The target was a DUF982 domain-containing protein from Hyphomicrobiales. Its binding site comprised a mostly helical surface, nearby loop residues and the N-terminus.

Target sequence: MAEDHFEVVTIETDQPGRLANITNTRQAAERLTEKWPAAHKGALYRKAVKACVDHLRGKKDAGAVRKAFIGAAREADIFVREGRHFG

Starting binder, a 121-residue nanobody: QVQLQESGGGLVQAGGSLRLSCTYSGQIGYFQVFGWFRQAPGKERETVATIDSDNSFTQYADAVKGRFTISRDNAKDTVYLEMNSLKPEDTAVYYCASLGMIEDGELSINWGQGTQVTVSS

Modelled complex:
């Protein structure tokens, strides 16, 4: 389900001093659409977009979205931390 | 470009039912998911239900499972949310949205204007 929570991923926002905590596909999708750094939409960004849509279509689980979203966040240089430390 | 228009909101007593409609128009060939979302005052917008545009696969938030039904009628370009056994905590502005990948690999989300549902005790 789109509200299936995954372990938190924390990213920087465009507001100084403000971080965003992402725990589900809806939050990830809104970030990828509305507030993503325009100059940093590369291959991993596109994989995260596909993962979000695939999850909503029942083709992938929430964990796949989380993994792809972390990749996109690192590509955009806005990744801060994972919630739990799993290497 | 996709335009979405919700209707069917209103005031209803707890235990009652409402049916929301979302009529869509424009270029819908890019969109792979339609959904209903809601936002109560002071809360983050949350997913209520989604439906795949091709095979009609549906998903529901746990809070509405068994009470709400999402469906669509392609002949009328309309997505529905049938809401039964309504509770005061279902009170929110309900938004219809379309979601999909567009030609450059970006995500497109198109939101309707929202329709108020108020469930009184």
């Amino acid at each position: 389900m789109a509200e299936d929570h995954f372990e938190v991923v924390t990213i920087e926002t465009d507001q100084p001093g403000r971080l965003a905590n992402i725990t589900n596909t809806r939050q990830a999708a809104e970030r990828l659409t509305e507030k993503w750094p325009a100059a940093h939409k590369g291959a991993l960004y596109r994989k995260a977009v596909k993962a979000c849509v695939d999850h909503l279509r029942g083709k992938k689980d929430a964990g796949a979205v989380r993994k792809a979203f972390i990749g996109a966040a690192r590509e955009a240089d806005i990744f801060v931390r994972e919630g739990r430390h799993f290497g | 470009q996709v335009q979405l228009q919700e209707s069917g909101g209103g005031l209803v007593q707890a235990g009652g039912s409402l049916r929301l409609s979302c009529t869509y128009s424009g270029q819908i060939g890019y969109f792979q998911v339609f959904g209903w979302f809601r936002q109560a005052p002071g809360k983050e917008r949350e997913t209520v239900a989604t439906i795949d545009s091709d095979n009609s696969f549906t998903q529901y938030a746990d809070a509405v499972k068994g009470r709400f039904t999402i469906s669509r009628d392609n002949a009328k370009d309309t997505v529905y949310l049938e809401m039964n056994s309504l509770k005061p905590e279902d009170t929110a502005v309900y938004y219809c949205a379309s979601l999909g990948m567009i030609e450059d690999g970006e995500l497109s989300i198109n939101w309707g204007q929202g329709t108020q549902v108020t469930v009184s005790s």

All structures were predicted, and every effect on binding was inferred from those models rather than measured. Numbering is sequential along each chain, and residues belong to the binder unless assigned to the target.

Initially, CDR1 and CDR2 gathered around target Arg57, CDR3 lay across target helices bearing Ala29 and Val49, and the framework met the target's N-terminus, Arg26 and Glu30. Each mutant was made from the current lead, the best design up to that point.

## Mutant 1

Carrying p.Gln32Leu in CDR1, the nanobody was predicted to be a weaker binder than the starting design. Leucine rested against target Val53 as glutamine had, so added hydrophobicity appeared to offer nothing there. Elsewhere, Glu106 lost its packing against target Tyr45, while Ile109 reached target Glu30.

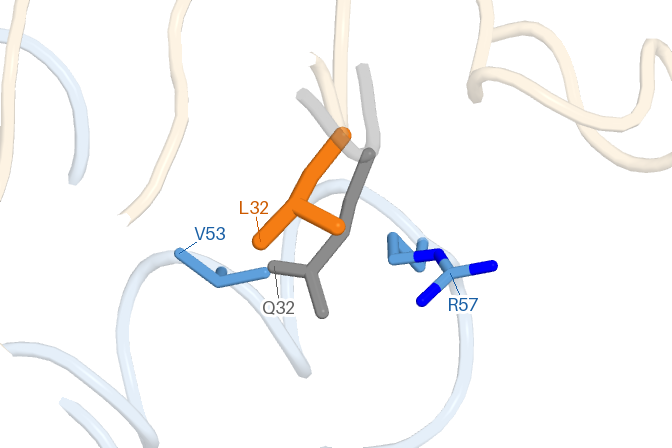
Position of p.Gln32Leu beside target Val53 and Arg57, with the old side chain gray, the new one orange and target residues blue. Here and below, any dashes link polar atoms that lie close in one sampled model; some don't hold up in repeat predictions, and the text doesn't count them.

## Mutant 2

Together, p.Gly100Ala and p.Met101Gln within CDR3 favored predicted binding, and this mutant became the current lead. Gln101 kept methionine's contacts with target Val49 and Lys50 and added a hydrogen bond to the backbone of target Arg46. Ala100 made no stable contact, but may have stiffened the loop; the two contributions were not separated.

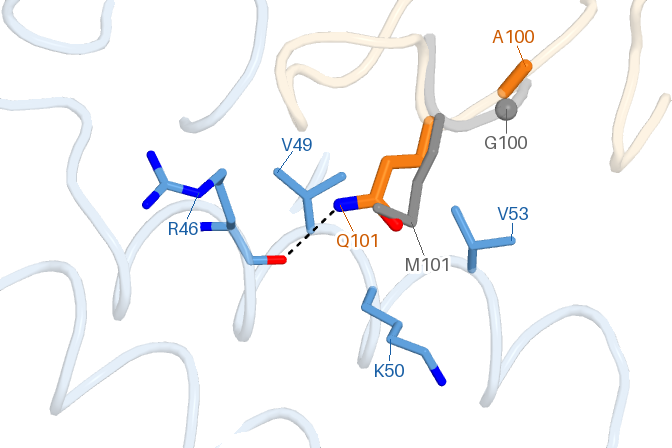
Substitutions p.Met101Gln and p.Gly100Ala with target Arg46, Val49, Lys50 and Val53.

## Mutant 3

The computed consequence of p.Ile109Leu in CDR3 was weakened binding. Both isomers touched target Thr33, but leucine exchanged target Ala29 for Glu30, plausibly a poorer partner for a nonpolar side chain.

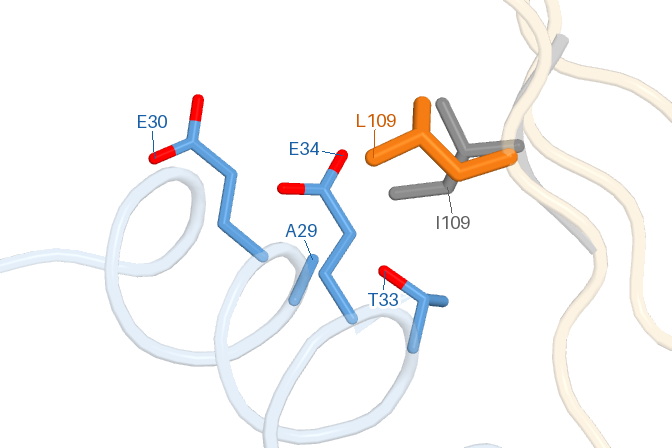
Substitution p.Ile109Leu with target Ala29, Glu30, Thr33 and Glu34.

## Mutant 4

With p.Asp54Ala in CDR2 and p.Gly105Ile in CDR3, the modelled complex held far less tightly than that of the current lead. Alanine could not maintain the salt bridge to target Arg57. Ile105 pressed against target Arg46, which glycine had only grazed, and neighboring Glu106 lost its packing against target Lys41. Either substitution could have been responsible.

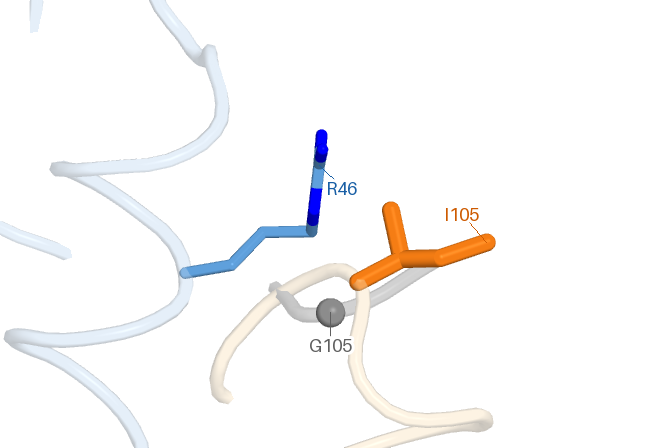
Substitution p.Gly105Ile beside target Arg46.

## Mutant 5

Carrying p.Gln59Arg in CDR2 and p.Leu107Asn in CDR3, the nanobody was expected to be a much weaker binder. It could not be placed reliably on the target, leaving its contacts unknown. Leu107 had covered target Ala29 and Val49, a nonpolar patch probably ill suited to asparagine, while Gln59 had lightly touched target Ala2, His55 and Leu56.

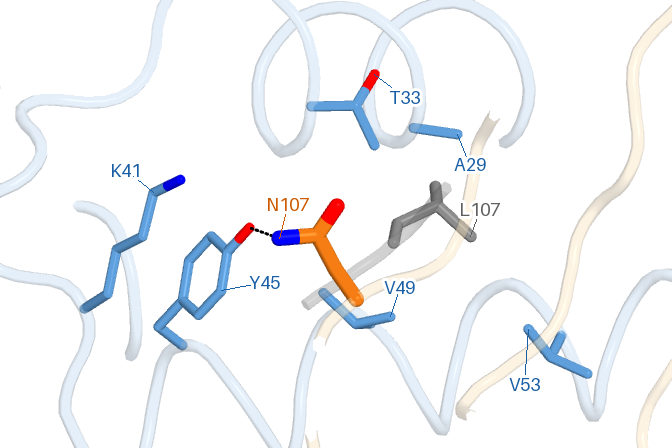
Substitution p.Leu107Asn with target residues including Ala29, Thr33 and Val49.

## Mutant 6

Combining p.Asp54Ser in CDR2 with p.Leu107Trp in CDR3 strongly disfavored predicted binding, and again no dependable orientation emerged. Serine lacked the charge that had paired with target Arg57, and tryptophan may have been too large for leucine's place against target Ala29 and Val49.

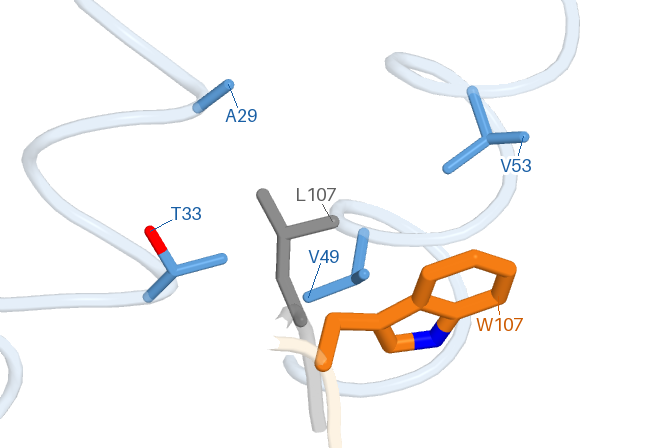
Substitution p.Leu107Trp with target Ala29, Thr33, Val49 and Val53.

## Mutant 7

The predicted consequence of p.Ser56Gly in CDR2 and p.Asp104Thr in CDR3 was strengthened binding, and both entered the current lead. Their own contacts did not explain this: position 56 still had no stable partner, and position 104 still only brushed target Arg46. Elsewhere, Thr50 and Gln59 gained hydrogen bonds to the target backbone at Leu56 and His55, respectively, suggesting an indirect effect.

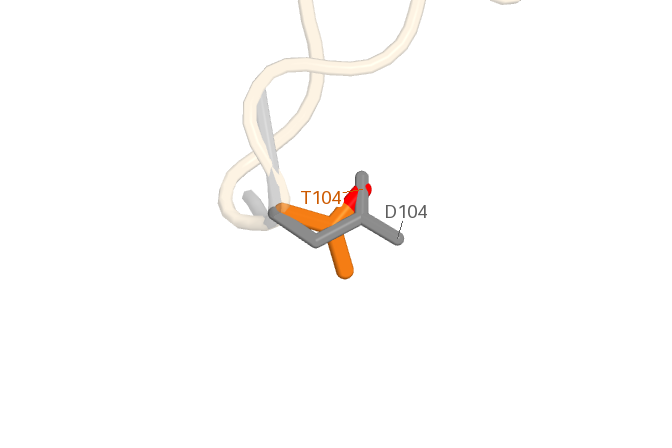
Substitution p.Asp104Thr, with no target residue near enough to be drawn.

## Mutant 8

The variant with p.Gln32Thr in CDR1 and p.Gln101Glu in CDR3 was modelled as binding less tightly than the current lead. The shorter Thr32 gave up contacts with target Val53 and Arg57. Glu101 retained target Val49 but lost target Lys50 and the hydrogen bond to the backbone of target Arg46, consistent with a carboxylate lacking the amide's donor group.

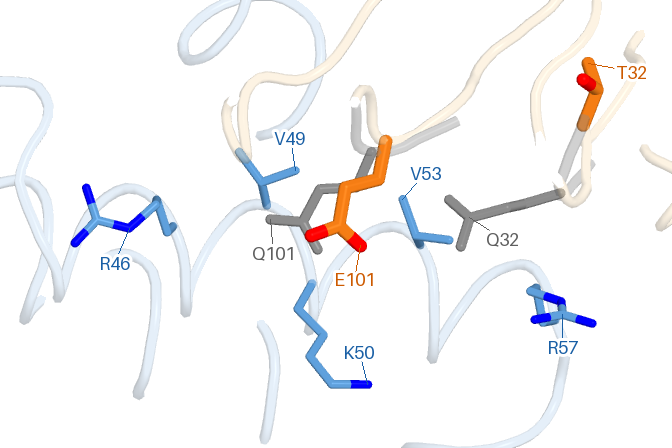
Substitutions p.Gln101Glu and p.Gln32Thr with target Arg46, Val49, Lys50, Val53 and Arg57.

## Mutant 9

Carrying p.Tyr30Arg in CDR1 and p.Asp52Tyr in CDR2, the nanobody was predicted to bind far more weakly. Tyr52 still lay against target Arg57, but a hydrogen bond replaced aspartate's salt bridge. Arg30 lost tyrosine's faint contact with the same residue. Both substitutions made this region more positive, which probably suited the target arginine poorly.

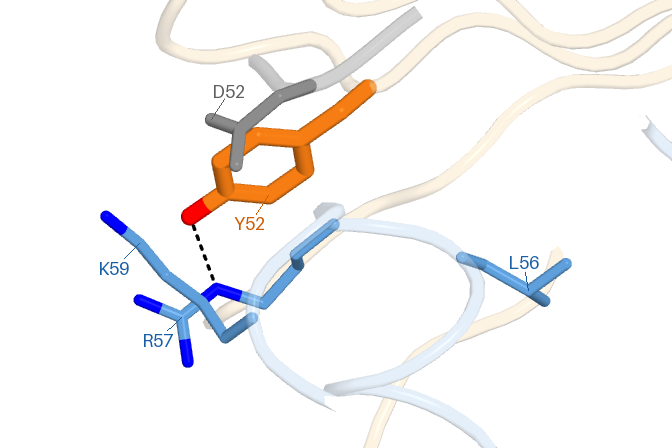
Substitution p.Asp52Tyr with target Leu56, Arg57 and Lys59.

## Mutant 10

On its own, p.Gly105Asp within CDR3 strongly disfavored computed binding. Glycine had skimmed target Tyr45, Arg46 and Val49; aspartate leaned on that arginine without forming a salt bridge. The hydrogen bonds from Gln101 and Thr50 to the target backbone disappeared, as did the salt bridge from Glu44 to target Arg26. A side chain here may have disturbed the binder's seating.

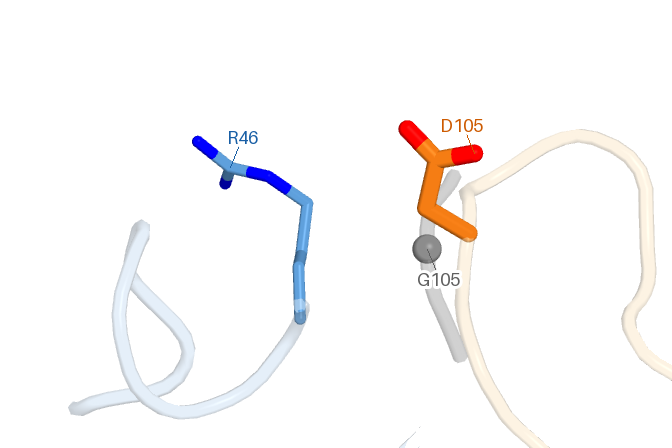
Substitution p.Gly105Asp beside target Arg46.

## Mutant 11

The modelled consequence of p.Thr50Ile in CDR2 and p.Gly105Trp in CDR3 was greatly weakened binding. Ile50 lacked the hydroxyl that had bonded to the backbone of target Leu56, and Trp105 lay against target Arg46. Although the effects were not separated, the result again fitted a preference for glycine at 105.

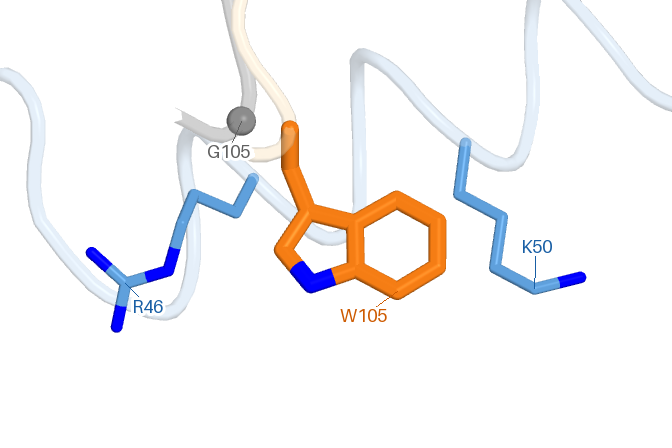
Substitution p.Gly105Trp with target Arg46 and Lys50.

## Mutant 12

With p.Asp52Asn in CDR2 and p.Gln101Leu in CDR3, the predicted complex was much less tight than that of the current lead. Asn52 stayed against target Arg57 without the salt bridge. Leu101 touched target Val49 and Val53 but lost target Lys50 and the bond to the backbone of target Arg46. Packing alone apparently could not replace these polar interactions.

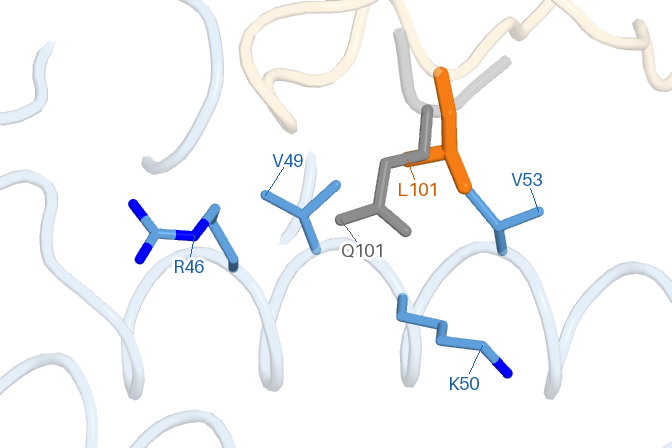
Substitution p.Gln101Leu with target Arg46, Val49, Lys50 and Val53.

## Mutant 13

Carrying p.Leu107Ile in CDR3, the nanobody was expected to be a far weaker binder. Isoleucine kept target Val49 but no longer reached target Ala29, and Gln101 lost its hydrogen bond to the target backbone. Since the isomers differ only in branching, shape seemed to matter beyond hydrophobicity.

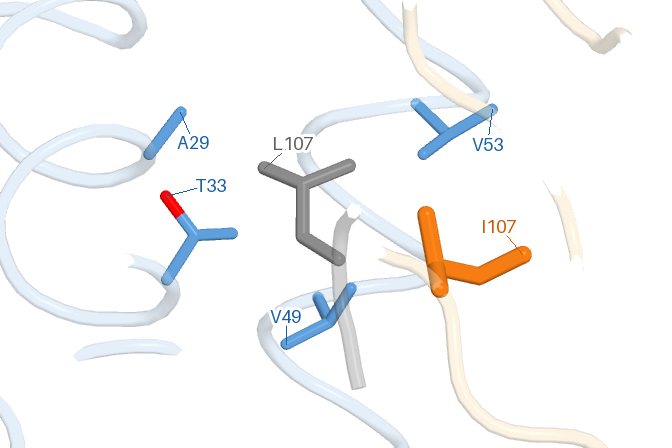
Substitution p.Leu107Ile with target Ala29, Thr33, Val49 and Val53.

## Mutant 14

Within CDR3, p.Glu106Ile markedly disfavored predicted binding. Glutamate had lain against target Lys41 and Tyr45, forming a salt bridge with the lysine. The shorter, uncharged isoleucine scarcely reached either, suggesting a need for both length and negative charge.

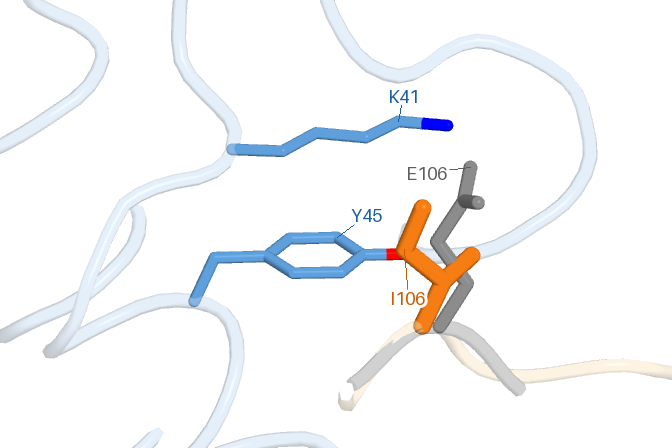
Substitution p.Glu106Ile with target Lys41 and Tyr45.

## Mutant 15

The computed consequence of p.Ile109Leu in CDR3, now made in the mutant 7 background, was strengthened binding, and it joined the current lead. Leucine again contacted target Glu30 and Thr33. This time isoleucine had touched only target Thr33, so unlike in mutant 3 there was no contact with target Ala29 to lose, which may explain the reversal. Phe37 also gained packing against target Arg26, although Thr50 lost its hydrogen bond.

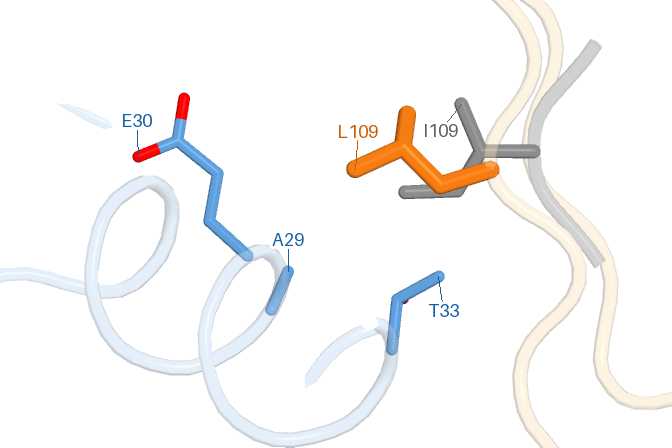
Substitution p.Ile109Leu with target Ala29, Glu30 and Thr33.

## Mutant 16

The variant with p.Gln59Lys in CDR2 and p.Leu99Asp in CDR3 was predicted to bind far less tightly than the current lead, and its placement was uncertain. Gln59 had hydrogen-bonded to the target backbone at Met1, His55 and Leu56, a network lysine was unlikely to reproduce. Leu99 had rested on target Leu56, where burying a charge would probably be costly.

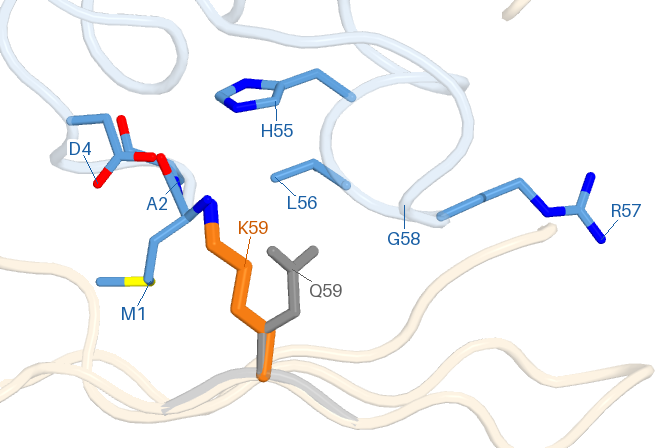
Substitution p.Gln59Lys, overlaid on the earlier design's pose, with target residues including Met1, His55 and Leu56.

## Final design and interface preferences

Mutant 15 was the best design overall, with far better predicted binding than the start and a confidently modelled interface. It carried p.Ser56Gly, p.Gly100Ala, p.Met101Gln, p.Asp104Thr and p.Ile109Leu.

Final sequence: QVQLQESGGGLVQAGGSLRLSCTYSGQIGYFQVFGWFRQAPGKERETVATIDSDNGFTQYADAVKGRFTISRDNAKDTVYLEMNSLKPEDTAVYYCASLAQIETGELSLNWGQGTQVTVSS

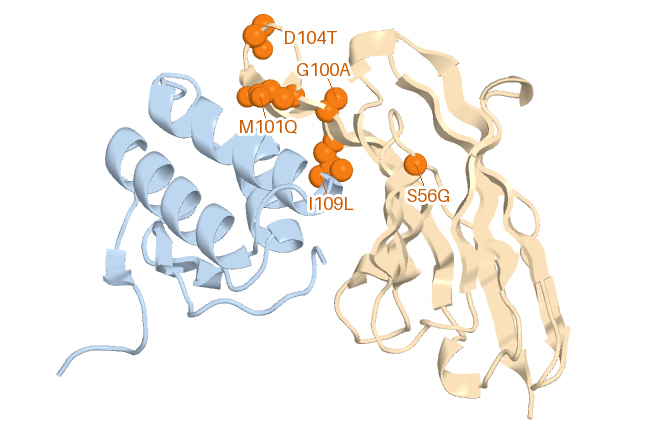
The final complex, with the target pale blue, the binder pale orange and side chains differing from the start as orange spheres.

The predictions favored acidic side chains opposite the target's positive charges: Asp52 and Asp54 at target Arg57, and Glu106 at target Lys41. They favored glutamine at 59 and 101 for hydrogen bonding to the target backbone, and at 32 against target Val53 and Arg57. Leucine suited position 107 over target Ala29 and Val49, position 99 at target Leu56 and, depending on background, position 109. Framework Phe37, Glu44, Arg45 and Thr47 also contacted the target but were never varied, and support for positions 52, 54, 59, 99 and 101 came only from paired substitutions.

The models argued against neutralizing the salt-bridging acids, replacing the backbone-binding amides, reshaping Leu107 or adding a side chain at Gly105.